The target is a DUF541 domain-containing protein.

Target sequence: MERDTEFAVSREGTTLVTLHEGSDTTARDEATAELTETLERLTDEGTIADWTVDGAEVYEHPAGPFDPYTITVGFAVTVTVTADDADRAVEIGANAIDDALERAEVESISYTTSPAASAS

Starting nanobody, numbered sequentially along the chain: QVQLQESGGGLVQPGGSLRLSCAASGFTSDNYSLSWVRQAPGEGREWVSTIRMRGGSTYYADSVKGRFTIARDNVKNTLYLLMDSLKSDDTAVYYCARMGVFLGGETYWGQGTQVTVSS

Modelled complex:
């Protein structure tokens, strides 16, 4: 325990949210809310330590009355891990982030950064 | 596995009311929405209403706003569409659908229930 250091391991990425809405503004706001609520649940469960959600953009407009919006939503996720160095922390933390998002059924993830660890 | 079964359709007079039901089972998470979609004879499918499982927010197409109400009973695991002030234009097969909120999830459809609004 005392030989190990606590690290914060973060990744940034985007995901795609599908939803029916009447306007671009409402679709972006609701897509942001969907991802935010998902990440809040993961935090409440203790699965992740922190998150941000930013940058909602229309990826695809509805082609007809049946079709939903598709919205790109940006995020960052942080987990806390205990490891004896930063390289090990990155490995453990990246796996933990992948597992958390998979469990929450967050699909269509494009990570935009490599995992990064900071000693706390 | 996800299973959806609609019921409650029928023949009604203009101005009448109906309640459609969708029995839903087999869900493993709450990252989805439930929708009603309708298809009139000779036309494409038209989205009618959606309820999100997270937070319970409801949304309606302009053509039904103020007349239709979507609701869910979590105990019975049943989705409802309360339709008031029905018009001949509401004649269609009504489908229940489950859509994942994150792209890449599968959409599941019921078999549909016929609603006919006629004198």

All structures and changes in binding here are predicted, not measured.

The first mutant combines S29H in CDR1 with V101T and F102L in CDR3. S29 grazes target E105, V101 pairs backbones with target T18 and rests on E34, and F102 nestles among target T15, V17, L35 and V106. Prediction for these swaps against the target: strongly unfavorable. No reliable pose emerges. Leucine may underfill the mostly hydrophobic site of F102, though any of the swaps could contribute. The starting design remains the parent, the best so far and the base for new swaps.

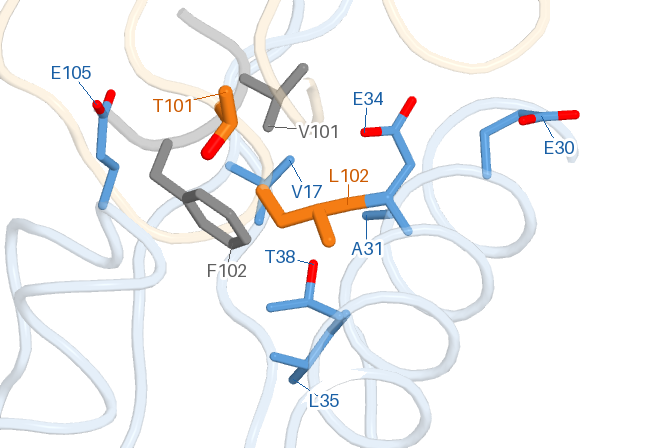
F102L and V101T near target V17, E34 and L35, with old side chains gray, new ones orange and target residues blue. The close-ups each come from a single predicted structure, whose polar contacts are dashed; the text follows the consensus of the predictions, so the two can differ.

Next come N31Y, R54Q and F102I. N31 hydrogen-bonds to the backbone of target A104, R54 in CDR2 leans on target E37, and F102 bridges the target's strand and helix. Carrying these swaps, the binder is predicted to bind far worse than the parent. Its placement is uncertain, but branched isoleucine may be a poor substitute for a flat ring.

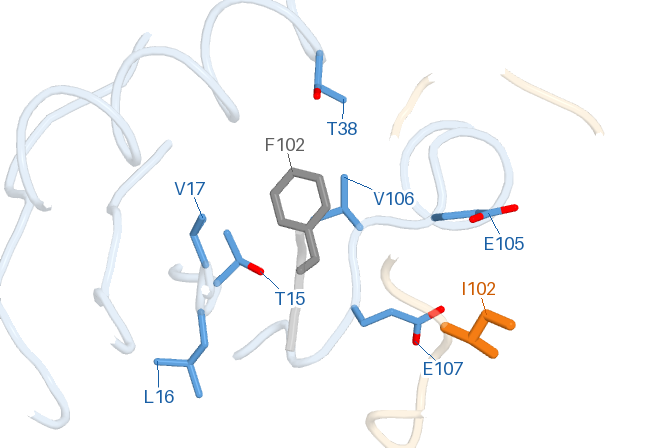
F102I, overlaid on the parent's pose, near target T15, V17 and V106.

S29K joins R52F and Y59K in CDR2. R52 forms salt bridges with target E21, E30 and E34, while S29 brushes target E105 and Y59 brushes target H20 and E21. Computed scoring places this mutant far below the parent. With no dependable pose, one guess is that phenylalanine leaves the acidic patch without a polar partner.

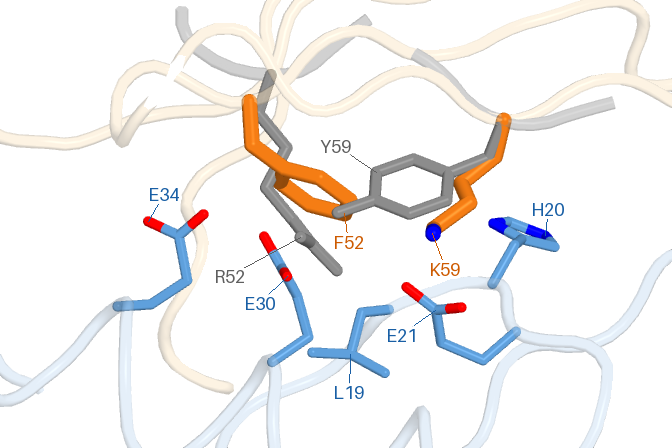
R52F and Y59K near target H20, E21, E30 and E34.

Y59M comes with R98K and M99H in CDR3. Y59 lightly touches target H20 and E21, R98 skims target E105, and M99 has no lasting contact. For this mutant, predicted binding deteriorates. The model cannot place it with confidence, and the faint original contacts do not explain the loss.

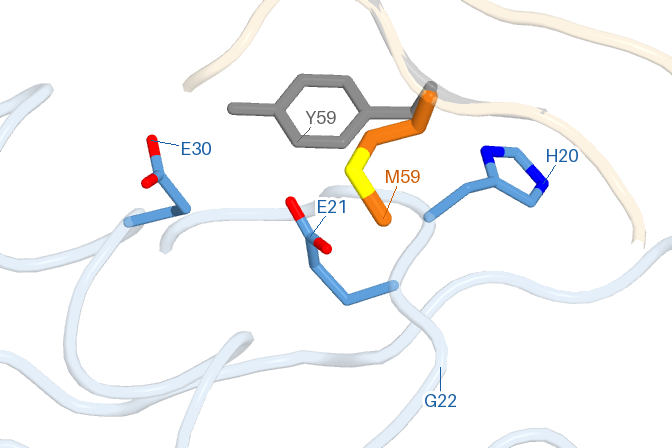
Y59M, overlaid on the parent's pose, beside target H20 and E21.

R52N and V101S replace the arginine that meets target E21, E30 and E34 and the valine lying against target T18 and E34. After these swaps, the binder is expected to bind much more loosely. No clear pose forms. Asparagine cannot make salt bridges, and serine offers less nonpolar surface, so either could be costly.

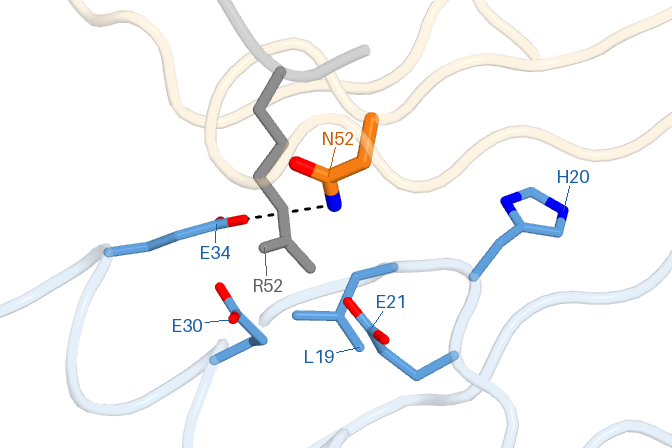
R52N facing target E21, E30 and E34.

S29K now pairs with R52Y, again changing the serine near target E105 and the arginine at the target's glutamate cluster. Prediction for this pair: favorable. Y52 lies against target L19 and E30 and hydrogen-bonds to the H20 backbone, while K29 only grazes target R103 and E105. Elsewhere, binder N31 and S57 gain hydrogen bonds to target T38 and E30, respectively, and framework E46 meets target F66. A ring that both packs and donates a hydrogen bond may outweigh the lost salt bridges, although neither swap is isolated. This mutant becomes the parent.

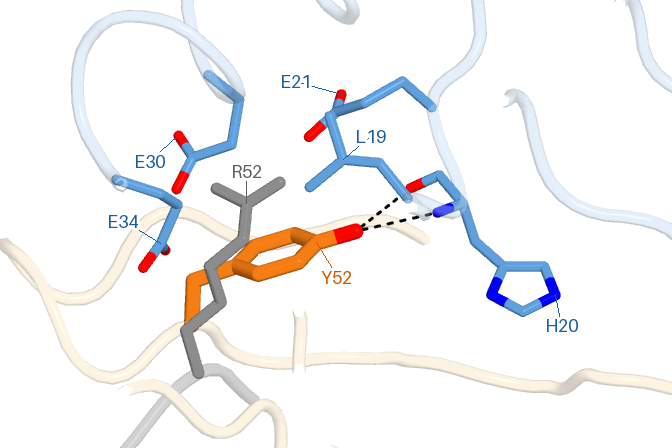
R52Y beside target L19, H20 and E30.

V101D, L103F and G104T all fall in CDR3. V101 and L103 pair backbones with target strand residues T18 and L16, L103 also rests on both, and G104 skims target E107 and S108. With these swaps, the binder is modelled as binding far worse than the parent. The pose is unresolved, but aspartate could be repelled by target E34, and the bulkier residues could crowd the strand pairing.

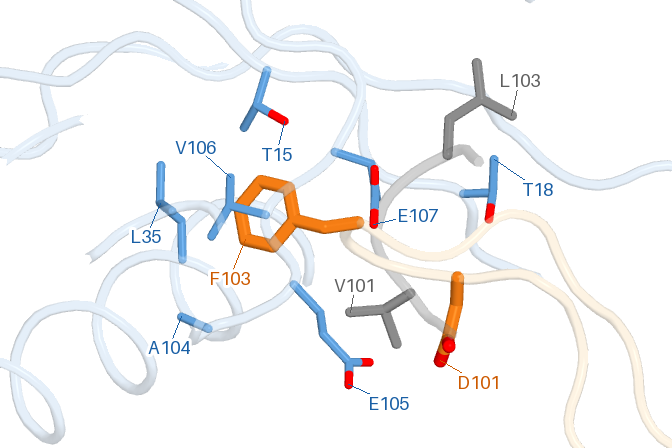
L103F and V101D, overlaid on the parent's pose, near target T15, T18 and L35.

D30S and N31Y accompany the reversion Y52R. D30 has no stable contact in this parent, N31 hydrogen-bonds to target T38 and R41, and Y52 engages target L19, H20 and E30. The calculation ranks this mutant below the parent. S30 hydrogen-bonds to target R41, Y31 rests on target R41 and A104, and R52 regains its salt bridges. Losing the hydrogen bonds from Y52 to target H20 and from binder S57 to target E30 may cost more than those bridges repay.

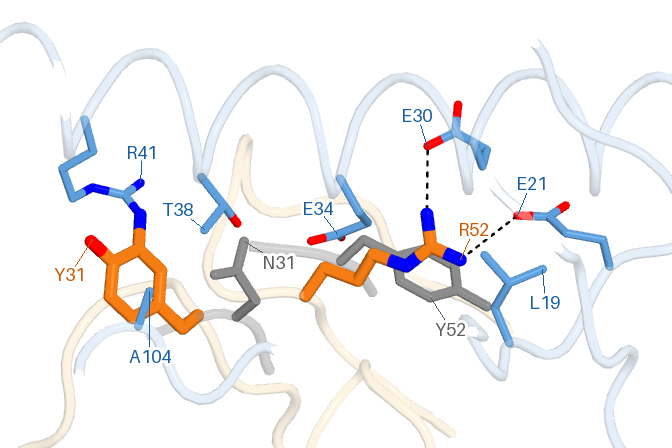
Y52R and N31Y near target E21, E30, E34 and R41.

K29F, Y52R and L103P span all three loops. K29 brushes target R103 and E105, Y52 holds the target H20 backbone, and L103 pairs with target L16. For this mutant, computed binding deteriorates sharply. No trustworthy pose results. Proline lacks the backbone NH used in strand pairing, which may compound the loss of tyrosine.

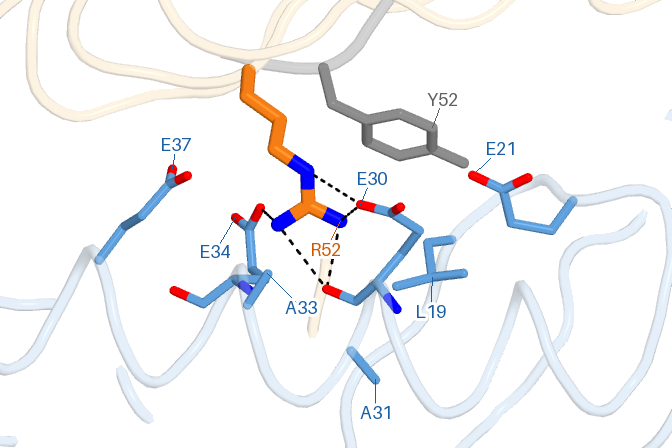
Y52R with target L19, E21, E30 and E34.

F102Y, L103Y and G104R alter consecutive residues. F102 sits against target V17 and L35, L103 covers target L16 and T18, and G104 lies by target E107 and S108. After these swaps, predicted binding is much looser. The binder has no settled position, perhaps because a hydroxyl suits the hydrophobic site poorly or the enlarged loop no longer fits.

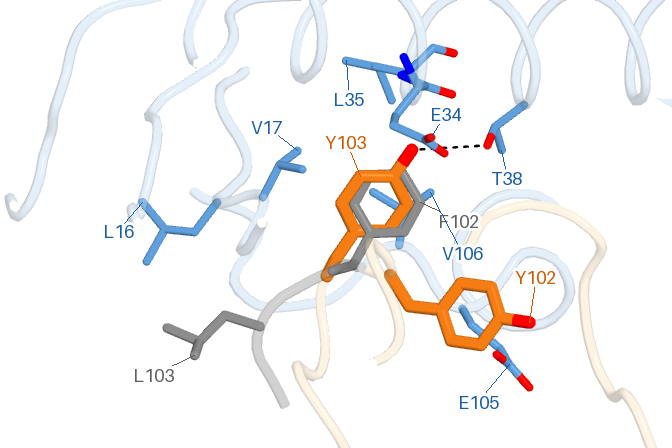
F102Y and L103Y near target L16, V17, L35 and V106.

N31Y is tried with M53R in CDR2 and V101L. N31 bonds to target T38 and R41, M53 has no persistent partner, and V101 touches target T18 and E34. Modelled effect on binding: favorable. R53 forms a salt bridge with target E34 and hydrogen-bonds to its backbone and to T38. Y31 lies against target R41, and L101 keeps the valine's contacts. In the framework, V37 and R45 replace E46 against target F66, and W47 pairs backbones with target P65. Anchoring an idle position to the acidic helix plausibly helps, but the credit cannot be divided. All three swaps enter the parent.

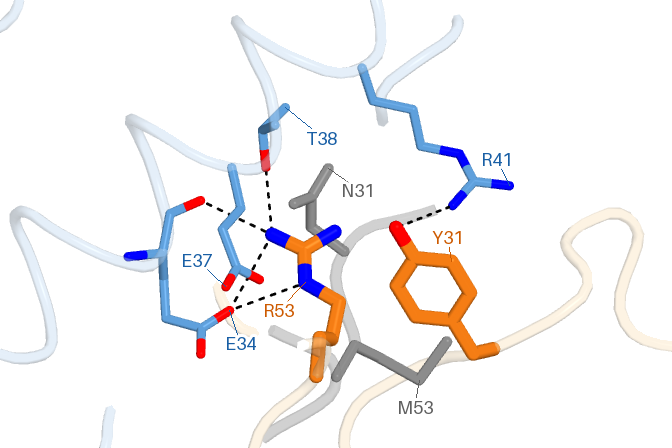
N31Y and M53R near target E34, T38 and R41, with the earlier binder overlaid on the mutant's pose.

R53K, R54H and Y59N all change CDR2. R53 grips target E34 and T38, R54 grazes target E37, and Y59 rests on target H20 and E21. Carrying this set, the binder is expected to bind worse than the parent. K53 lies against target E34 and E37, H54 meets target A33, and N59 hydrogen-bonds to target H20 and E21. Binder W47 loses contact with target F66. Lysine's failure to reproduce arginine's network of bonds may outweigh the new contacts.

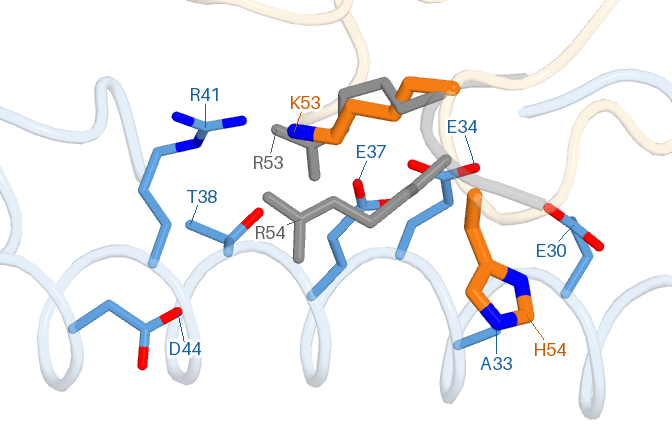
R53K and R54H along target A33, E34, E37 and T38.

R98N and F102H follow. R98 now has a salt bridge to target E105, and F102 contacts target T15, V17, L35, V106 and E107. Computed scoring puts the pair far below the parent. There is no convincing pose. Polar histidine probably suits the hydrophobic site poorly, and removing the salt bridge may add to the cost.

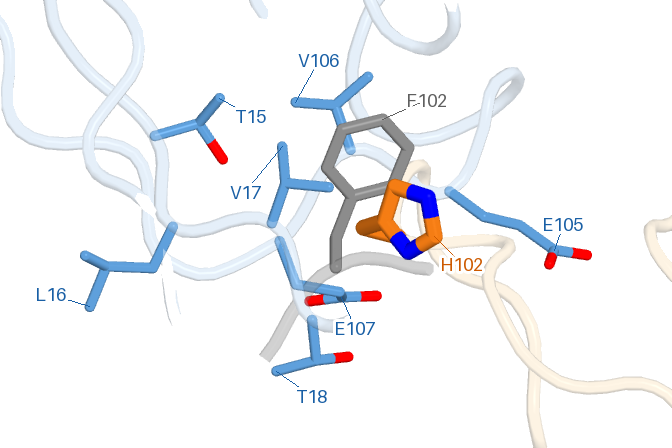
F102H, overlaid on the parent's pose, near target T15, V17 and V106.

Y52F, F102I and G104A change the tyrosine bonded to target H20, the ring against target V17 and L35, and the glycine beside target E107 and S108. For this mutant, modelled binding falls steeply. New contacts cannot be assigned. The missing hydroxyl at 52 and missing ring at 102 are both suspects, and a need for glycine's flexibility is also possible.

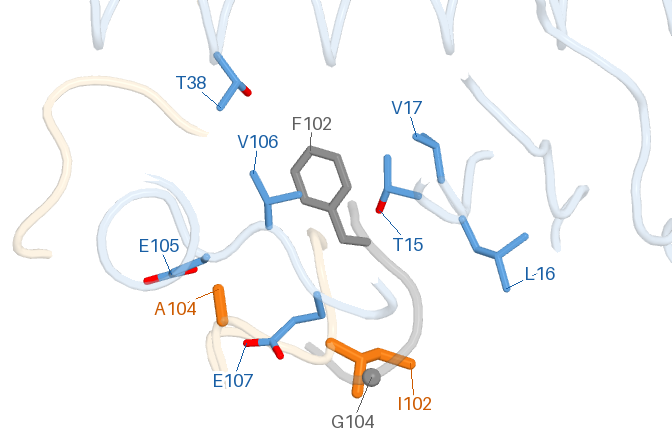
F102I and G104A, overlaid on the parent's pose, near target V17, V106 and E107.

Y52R and L101V restore two starting residues. Y52 touches target L19, H20, E30 and E34, while L101 meets target T18 and E34. After these reversions, the binder is predicted to bind more loosely. R52 bridges only to target E34, and V101 retains the strand pairing. Binder R53 gains a salt bridge to target E37, and Y59 trades packing against target H20 for a hydrogen bond to E30. Binder W47 and S57 lose their holds on target F66 and E30, respectively. Since contacts at 101 change little, losing tyrosine seems the likelier cause.

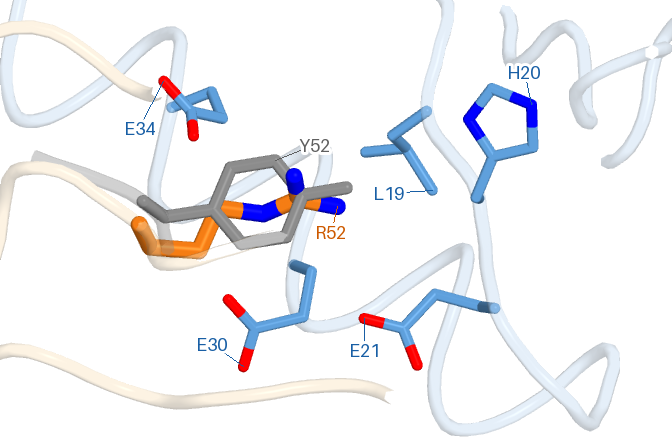
Y52R near target L19, H20, E30 and E34.

K29F, R54K and L103A come together. K29 has no regular contact, R54 skims target E37, and L103 covers target L16 and T18, with backbone bonds to L16 and S108. Predicted effect against the target: favorable. K54 forms a salt bridge with target E37, A103 keeps both backbone bonds but gives up the packing against target T18, and F29 finds no steady partner. Binder R98 loses its bridge to target E105. The new charge pair may contribute, and position 103 appears to work mainly through its backbone. The three swaps are carried forward together.

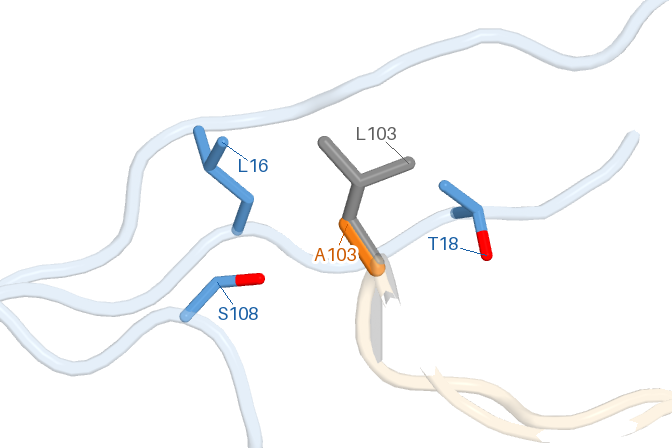
L103A beside target L16, T18 and S108.

Y32K, Y52T and Y59F replace three tyrosines. Y32 in CDR1 hydrogen-bonds to target E105, Y52 contacts target L19, H20, E30 and E34, and Y59 leans on target H20 and E21. Carrying these swaps, the binder is computed to bind far worse than the parent. No firm pose appears. Threonine is probably too short to stand in for Y52, though the other swaps may also matter.

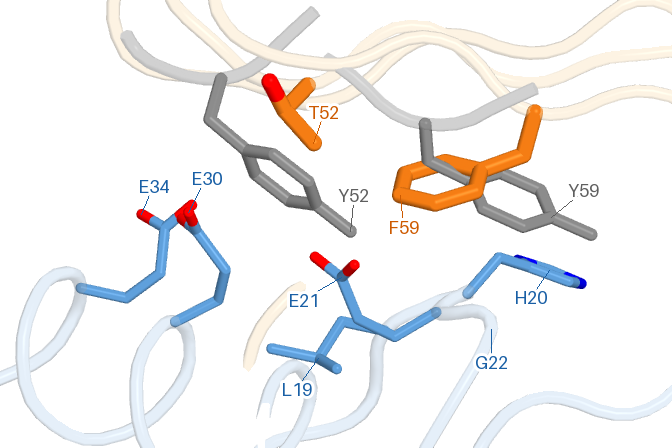
Y52T and Y59F near target L19, H20, E21 and E30.

The best design is the last parent, which differs from the start by S29F, N31Y, R52Y, M53R, R54K, V101L and L103A. Its interface is modelled with confidence, and it is predicted to bind far better than the starting nanobody.

Final sequence: QVQLQESGGGLVQPGGSLRLSCAASGFTFDYYSLSWVRQAPGEGREWVSTIYRKGGSTYYADSVKGRFTIARDNVKNTLYLLMDSLKSDDTAVYYCARMGLFAGGETYWGQGTQVTVSS

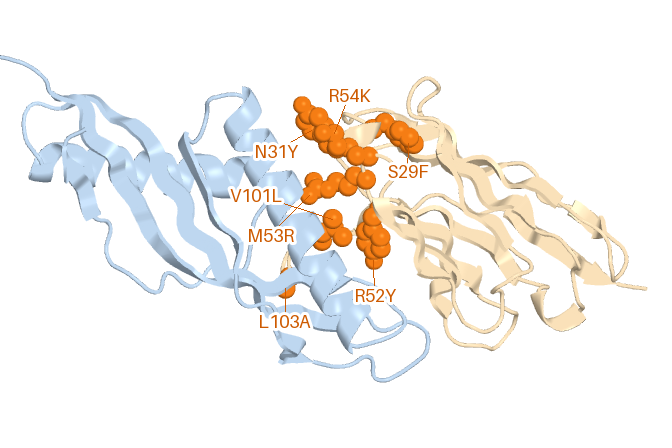
The final complex, with the target pale blue, the binder pale orange and side chains that differ from the start as orange spheres.

For this target, the predictions favor a CDR3 whose residues 101 and 103 pair backbones with target T18 and L16, with phenylalanine at 102 reaching among target T15, V17, L35 and V106. Nonpolar leucine or valine suits 101, and alanine suffices at 103. In CDR2, they favor tyrosine at 52 for packing and a hydrogen bond to target H20, arginine at 53 for target E34 and T38, and lysine at 54 opposite target E37. Binder Y31, Y32 and Y59 add surrounding contacts, while the framework meets target P65 and F66.

The predictions disfavor replacing F102, Y52 or G104, and placing polar residues at 101 or proline or aromatic rings at 103. Every mutant carries several swaps, so these preferences are inferred from combinations.